Q: Which part of the target, an AMIN-like domain-containing protein from Nocardiaceae, does this minibinder cover? Here are the two starting sequences.

Target: MRIGSPPPKAPPSLVVPGTETNAPLPIAEVTAVAIEHLDDRSRVTYHLSGTGTVTWKVEYVSEAIRGGDNHVVDVNGSSILQIDIMGATALQQFPPIETSGGTISSVETALVSGEIVQSFVGTAAGRPEFQATGMESPGQIVVDVFYAPA

Starting binder: RLEERLRRAFRDRFGDRIDDDDLFIDYDEDRNEADVTFRDRDGDDGLRVYVKRSGGEQRFSIEGLSRDPAFEAEASRLIARIVLAELRRRR

Predicted starting complex, target first:
Amino acid sequence: MRIGSPPPKAPPSLVVPGTETNAPLPIAEVTAVAIEHLDDRSRVTYHLSGTGTVTWKVEYVSEAIRGGDNHVVDVNGSSILQIDIMGATALQQFPPIETSGGTISSVETALVSGEIVQSFVGTAAGRPEFQATGMESPGQIVVDVFYAPA
Amino acid sequence: RLEERLRRAFRDRFGDRIDDDDLFIDYDEDRNEADVTFRDRDGDDGLRVYVKRSGGEQRFSIEGLSRDPAFEAEASRLIARIVLAELRRRR
């Protein structure tokens, strides 16, 4: 068995030719964004359709900067969780969601390129714990934002 | 073998511009998890993708220094596709 020892590195300067080369990866679609407020968390669910492989990156950011045009998004919340959904498109616009009574205060989701959907989640408290999970059948990305222990 | 499949897929998709020595693969079949790292030739920057599958759930951790979101998206999706296919085989 080989054990790797990978260091973090600056990205290579590659120009990806696009997804329609000899063996393009299928593209999924984000079809809906929904919020639930549960007893110990608030949950945002990104509903997916299609057969493509989707990956996601979730991180706290100090400022919501929309990819592509680099405009600042005014996100209502004490902290901002950025969710990049890769391998997915969106064929509709998603209205901003404003909500109260849970750990999530707002969600702003938009297509930022043909294959990346980006969402900003404003939280009610500063940098609460979160968990992101992908589900199959039906396709979903579920992001849970937990209450702090009392 | 997962490692051979990943190296072949990267070579096929990206041609010869990514050397096999630039890919580091740490696969634990018993834990259904893989840690795949691309490291550029100078060794300064790269992309790390962690994949774990448990039941019908998938977890990813993506650490990248790529300022090219399209490459990050394509590479991470290729890694995930190959790793998840292997994790689903069961034998």

A: It covers two neighbouring strand segments of the target, Thr55 to Lys57 and Thr133 to Met135, plus a patch around Met86, Gly87, Glu115 and Ile116. Glu136 sits at one edge, Pro26 and Thr53 at another. The surface is mixed: Trp56, Met86, Met135 and Ile116 offer greasy contact, Lys57 is positive, and Glu115 and Glu136 are negative. Structures and outcomes alike are computed, not measured: they are predictions of binding, taken from how a model rates the interface.

Q: And what does the starting binder place there?

A: Mostly its fourth strand and second helix. On the strand, Glu57 packs against the target's Thr133 and Met135, Gln58 hydrogen-bonds to Gly134 and Glu136, Phe60 lies on Thr55 and Trp56, and Ile62 rests on Lys57. On the helix, Glu72 forms a salt bridge with Lys57, Ala73 packs on Met86 and Ile116, Ser76 hydrogen-bonds to Thr55, and Arg77 reaches Glu115, Gly87 and the backbone of Pro26 and Thr53. Arg53 and Arg88 both pair with Glu136.

Q: The first round changes a strand 2 residue, Phe38. What consequence does F38L have for binding?

A: None to speak of; predicted binding is about unchanged, and the starting design remains the incumbent. Neither Phe38 nor Leu38 has a steady contact with the target. The predicted pose shifts, but the contacts give no reason to prefer either side chain. Both are nonpolar, which may be why the swap is tolerated.

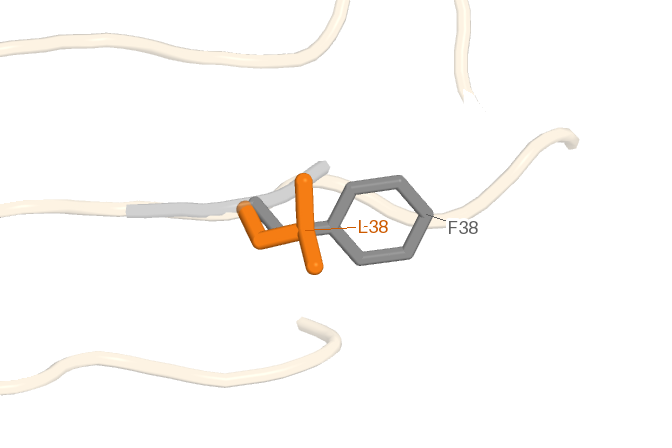
Close-up of F38L, old binder laid onto the new pose, with the old side chain gray and the new one orange; no target residue, which would be blue, is close enough to be drawn. Here and below, any dashes link polar atoms that lie close in one sampled model; the text follows the consensus of the predictions, so the two can differ.

Q: Next come two neighbours on strand 4. Imagine a version that differs from the incumbent only by R59H + F60M. How would its affinity for the target compare?

A: Much higher, by prediction, so both substitutions are carried forward in a new incumbent. Arg59 only grazes the target's Ala132, whereas His59 packs against Thr133. Met60 keeps the contacts Phe60 had with Thr55 and Trp56, and the unchanged Gln58 now also packs on Gly134. A plausible reading is that the new pair fits this strand more closely, but the two arrive together, so neither can claim the gain.

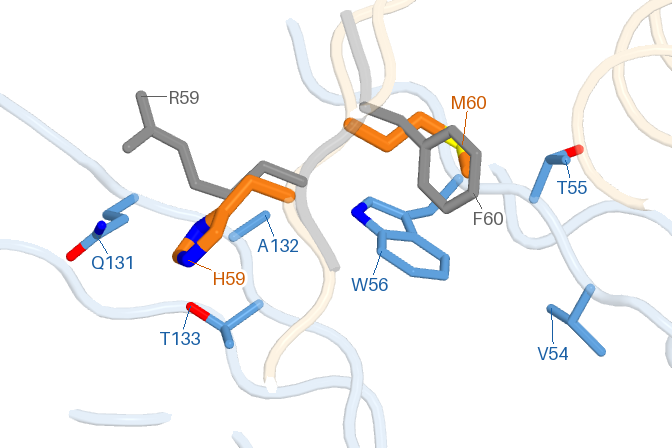
Close-up of F60M and R59H, with the target's Val54, Thr55, Trp56, Gln131, Ala132 and Thr133.

Q: Gly64 sits in the loop after strand 4. For my report I need a short answer: what is the expected effect of G64M?

A: Expected to diminish binding, by a large margin; the incumbent stays. The contacts don't explain it, because Gly64 and Met64 each make only marginal contact with the target's Lys57. Glycine has no side chain and methionine a long one, so the loop may simply lack room for the extra bulk. That is an inference.

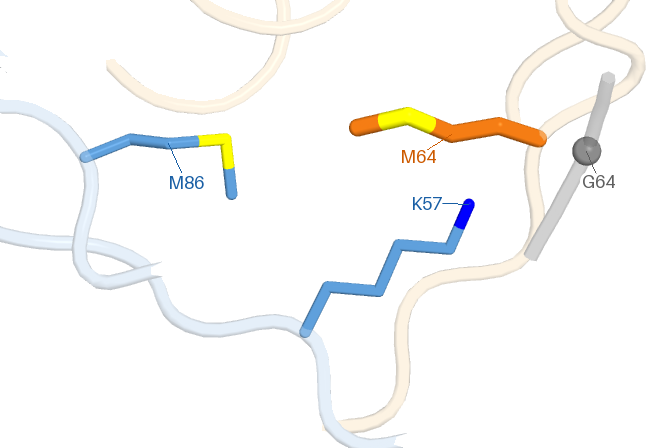
Close-up of G64M, with the target's Lys57 and Met86.

Q: Back on strand 4, is the E57S variant going to bind the target worse?

A: Yes, worse is the prediction, though not drastically so, and Glu57 is kept. Glu57 packs on both Thr133 and Met135 of the target; Ser57 keeps only Met135. Gln58 also loses its packing on Gly134, while the binder's Arg81 picks up a contact with Glu20 that evidently doesn't compensate. Serine is the smaller side chain, so it probably covers less of this strand.

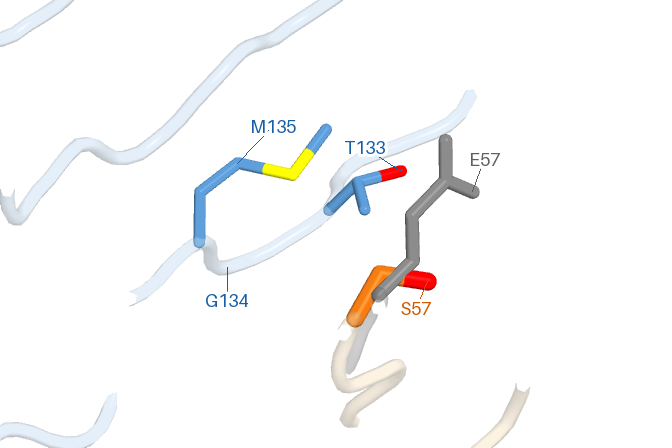
Close-up of E57S, with the target's Thr133, Gly134 and Met135.

Q: Moving to helix 2, would R77N be expected to raise or lower binding relative to the incumbent?

A: Lower it, most likely, and by a lot; Arg77 stays. In the incumbent, Arg77 packs on the target's Leu25, Met86 and Gly87, and its side chain hydrogen-bonds to the backbone of Pro26 and Thr53. With Asn77 the model no longer settles on a binding pose, so there are no new contacts to trust. Asparagine is shorter and uncharged, and probably can't span the same ground.

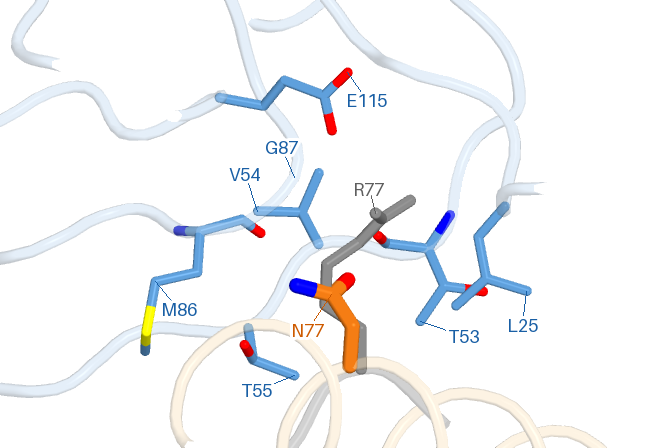
The R77N variant laid onto the earlier design's pose, with the target's Leu25, Thr53, Val54, Thr55, Met86, Gly87 and Glu115.

Q: Does H59M + R77V, one substitution on strand 4 and one on helix 2, make this binder stickier?

A: No, much less sticky, according to the prediction, and the incumbent is unchanged. His59 packs on the target's Thr133, and Arg77 has the broad set of contacts just described; with both replaced, no dependable pose emerges. Valine is short and can't hydrogen-bond through its side chain, so losing Arg77 is a likely contributor, in keeping with R77N. What Met59 does by itself remains unknown.

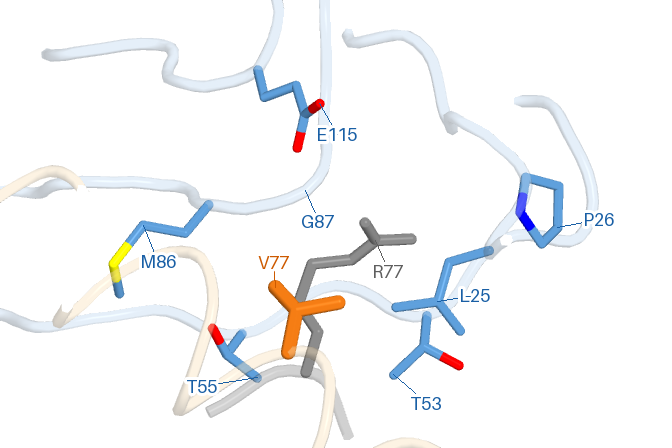
Close-up of R77V, with the target's Leu25, Pro26, Thr53, Thr55, Met86, Gly87 and Glu115.

Q: What consequence does I62E + A73M have for binding?

A: Binding is predicted to become far weaker, and neither substitution is kept. Ile62 packs on the target's Lys57, and Ala73 on Met86 and Ile116. A glutamate near Lys57 sounds attractive on charge alone, yet the model loses confidence in the whole arrangement. Methionine is much bulkier than alanine and may crowd a spot that is already packed, but the pair can't be separated here.

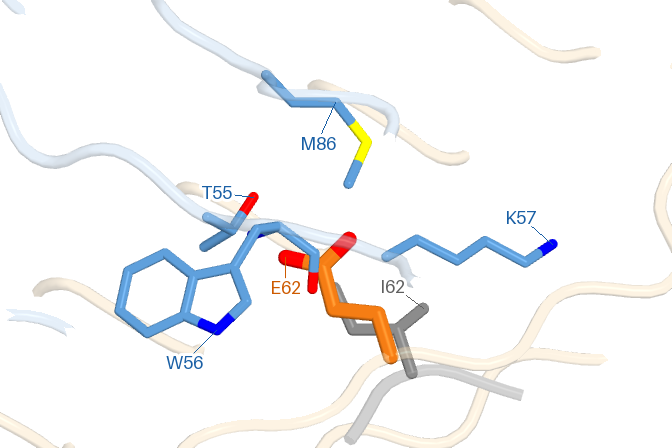
The I62E change laid onto the earlier design's pose, with the target's Thr55, Trp56, Lys57 and Met86.

Q: Imagine a version that differs from the incumbent only by E57Q + I62Y, both on strand 4. How would its affinity compare?

A: Much lower than the incumbent's, by prediction, so Glu57 and Ile62 remain. Glu57 packs on the target's Thr133 and Met135, Ile62 on Lys57, and the variant has no reliable pose in which to look for replacements. Tyrosine is larger than isoleucine and carries a polar hydroxyl, so it may fit poorly beside Lys57. Gln57 could equally be at fault.

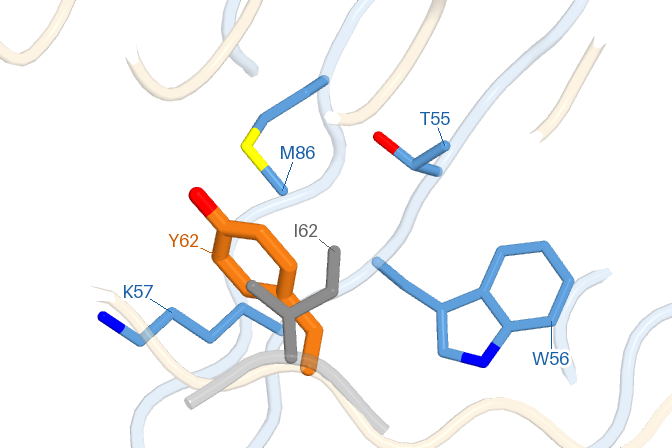
The I62Y change laid onto the earlier design's pose, with the target's Thr55, Trp56, Lys57 and Met86.

Q: For the same report, what is the expected effect of E57I on binding?

A: Expected to enhance it, and Ile57 joins the incumbent. The contact list actually shrinks: Glu57 touches both Thr133 and Met135 of the target, while Ile57 packs on Thr133 alone. So the number of neighbours isn't the explanation. More likely, a bulky nonpolar side chain suits this spot better than a charged one, which must give up water to be buried. Ser57, small and polar, offers neither advantage.

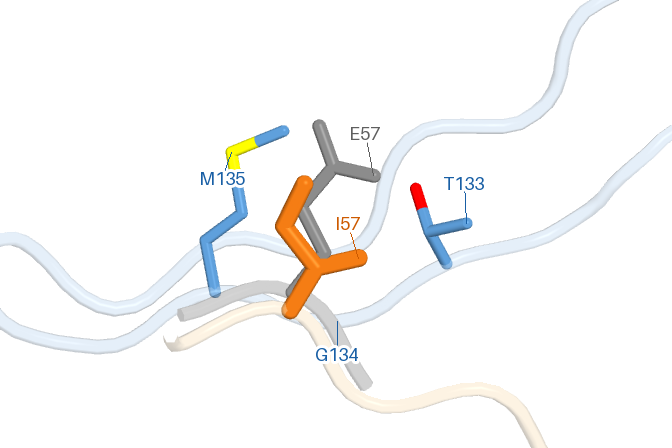
Close-up of E57I, with the target's Thr133, Gly134 and Met135.

Q: Is the H59R + A73M variant going to bind the target worse?

A: Yes, far worse, the model predicts, and the incumbent holds. The pair puts back the original Arg59 in place of His59, which packs on the target's Thr133, and enlarges Ala73, which packs on Met86 and Ile116. No confident placement survives. Since the starting design had a defined interface with Arg59, the bulk of Met73 is a reasonable suspect, though Met73 has only ever appeared alongside another change.

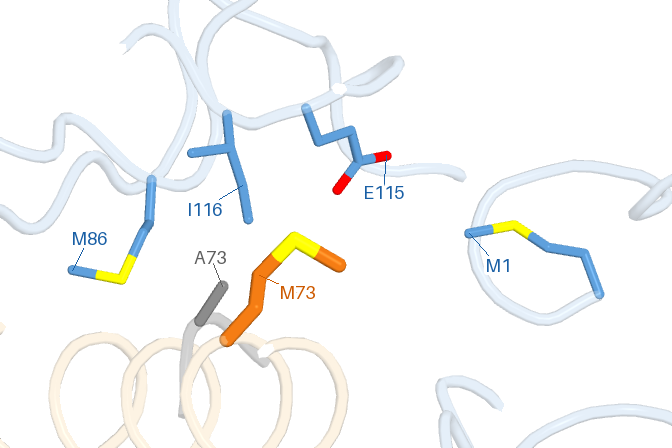
Close-up of A73M, with the target's Met1, Met86, Glu115 and Ile116.

Q: Helix 1 hasn't come up yet. Would F10L be expected to raise or lower binding relative to the incumbent?

A: Raise it, most likely, so Leu10 is carried forward. Neither Phe10 nor Leu10 steadily touches the target. The one recorded gain is elsewhere, where the binder's Ser66 now hydrogen-bonds to the target's Lys57. Any benefit of Leu10 must therefore be indirect, perhaps through the binder's own packing, and the contacts don't show how.

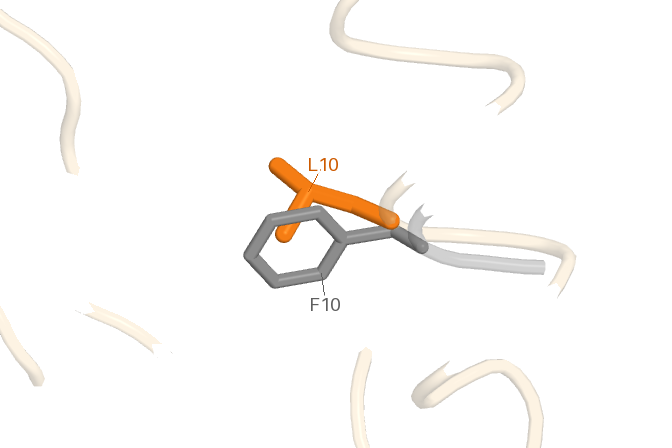
Close-up of F10L; no target residue is close enough to be drawn.

Q: Does D16R, in the loop after helix 1, make this binder stickier?

A: No, far less sticky, by prediction, and Asp16 stays. Asp16 has no steady contact with the target, yet with Arg16 the model can't commit to a pose. The substitution reverses the charge, but nothing in the contacts says why that should matter here.

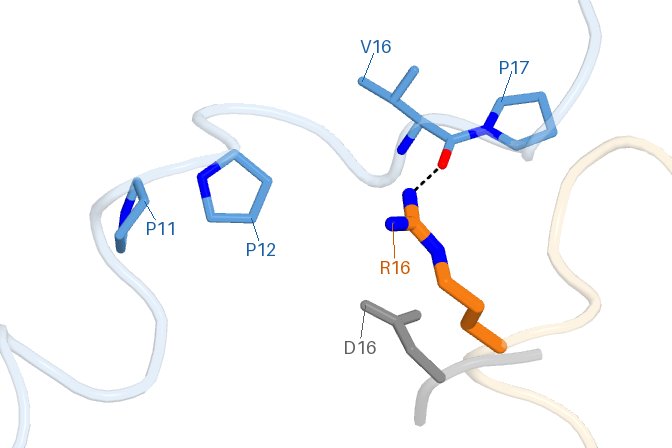
Close-up of D16R, with the target's Pro11, Pro12, Val16 and Pro17.

Q: What consequence does S66E have, given that Ser66 is the loop residue now bonded to Lys57?

A: Binding is predicted to become much weaker, so the incumbent keeps Ser66. Opposite charges might suggest that Glu66 would welcome the target's Lys57, but the confident pose disappears, and the hydrogen bond can't be counted on. Glutamate is considerably larger than serine, which may be the trouble; charge matching alone evidently isn't enough.

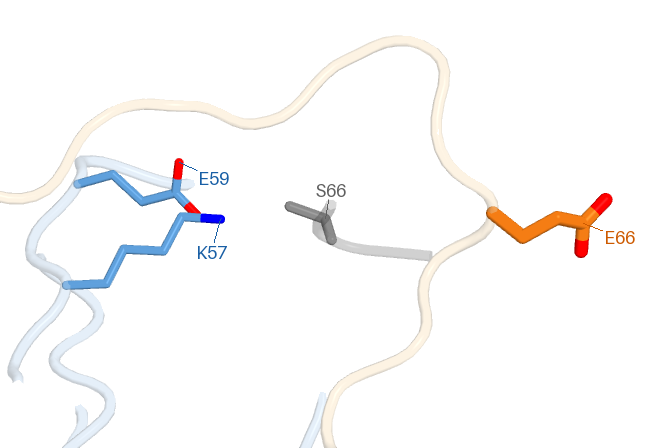
The S66E variant laid onto the earlier design's pose, with the target's Lys57 and Glu59.

Q: Imagine a version that differs from the incumbent only by D16E, which keeps the negative charge. How would its affinity compare?

A: Much lower, again by prediction, and Asp16 is retained. Residue 16 still has no steady contact with the target, but the pose shifts. Ile57 loses Thr133, and Gln58 loses both its packing and its backbone hydrogen bond with Gly134; Arg77 gains only a contact with Thr55. Since the charge is preserved, charge can't be the whole story at this position. Glutamate is slightly longer, and the loop may be sensitive to that.

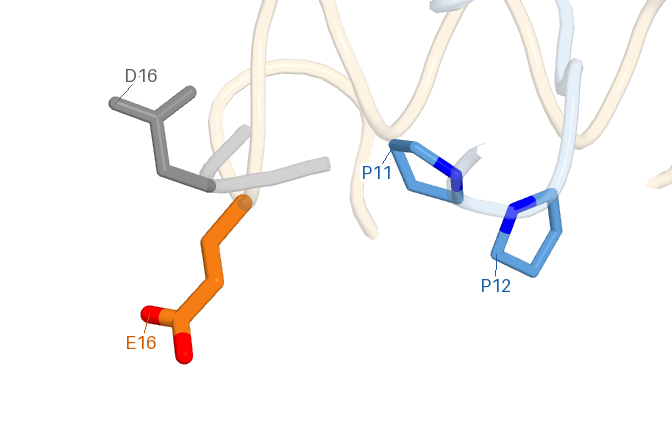
Close-up of D16E, with the target's Pro11 and Pro12.

Q: Helix 2 once more: what is the expected effect of R77L or two?

A: Expected to diminish binding, and strongly; Arg77 stays. In the incumbent it packs on the target's Leu25, Met86 and Gly87, hydrogen-bonds to the backbone of Pro26 and Thr53, and forms a salt bridge with Glu115. Leu77 keeps Met86 and Gly87 and adds Val54, but loses the rest. The pose shifts, Ser66 lets go of Lys57, and a new backbone hydrogen bond between the binder's Gly56 and Glu136 doesn't make up for it. Leucine can supply grease, but not charge or hydrogen bonds.

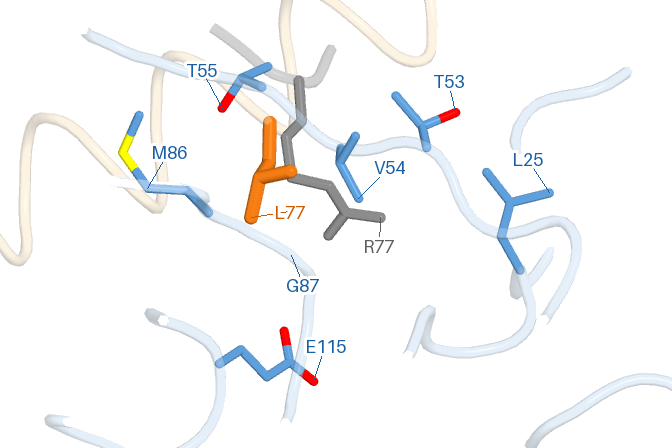
Close-up of R77L, with the target's Leu25, Thr53, Val54, Thr55, Met86, Gly87 and Glu115.

Q: Which design is best overall, then?

A: The incumbent from the F10L round, which carries F10L, E57I, R59H and F60M. It is predicted to bind far better than the starting design, with a confident interface. Whether it binds in reality is unknown.

Final binder: RLEERLRRALRDRFGDRIDDDDLFIDYDEDRNEADVTFRDRDGDDGLRVYVKRSGGIQHMSIEGLSRDPAFEAEASRLIARIVLAELRRRR

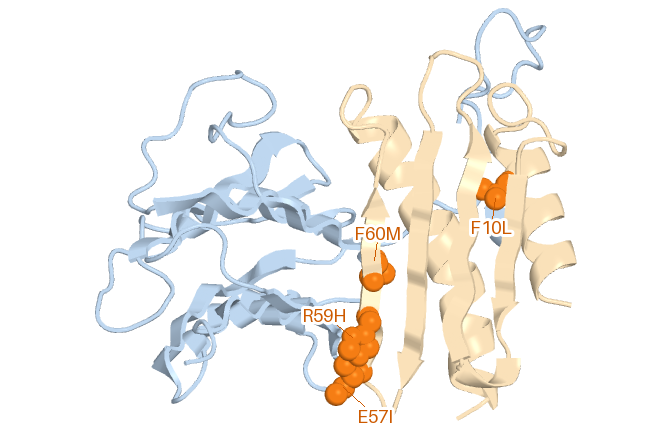
The whole final complex, target pale blue and binder pale orange, with the side chains that differ from the start as orange spheres.

Q: So what does this target want from a binder?

A: The predictions favor a long, positively charged side chain at position 77 above all. Arg77 combines packing, backbone hydrogen bonds and a salt bridge with Glu115. Asparagine and leucine each fall far short alone, as does valine alongside H59M.

On strand 4, facing Thr133, position 57 favors a bulky nonpolar residue: isoleucine beats glutamate, which beats serine. Glutamine was seen only with I62Y, so it is unsettled. His59 and Met60 work well as a pair over Thr133, Thr55 and Trp56, with their separate shares unknown.

Around Lys57, the favored set is Ile62 for packing, Glu72 for the salt bridge and a small Ser66 in the loop. Adding another acid there is no safe bet: Glu66 fails alone, and Glu62 fails alongside A73M. Ala73, against Met86 and Ile116, is probably best kept small, though Met73 was never tested alone. Ser76 on Thr55 and Arg88 on Glu136 look useful from their contacts, but no substitution tests them.

Residues away from the interface count too. Gly64 and Asp16 are best left alone, since even the mild change to Glu16 is costly. Leucine is favored at position 10, yet makes no difference at position 38, so a swap that helps in one place shouldn't be assumed to help in another.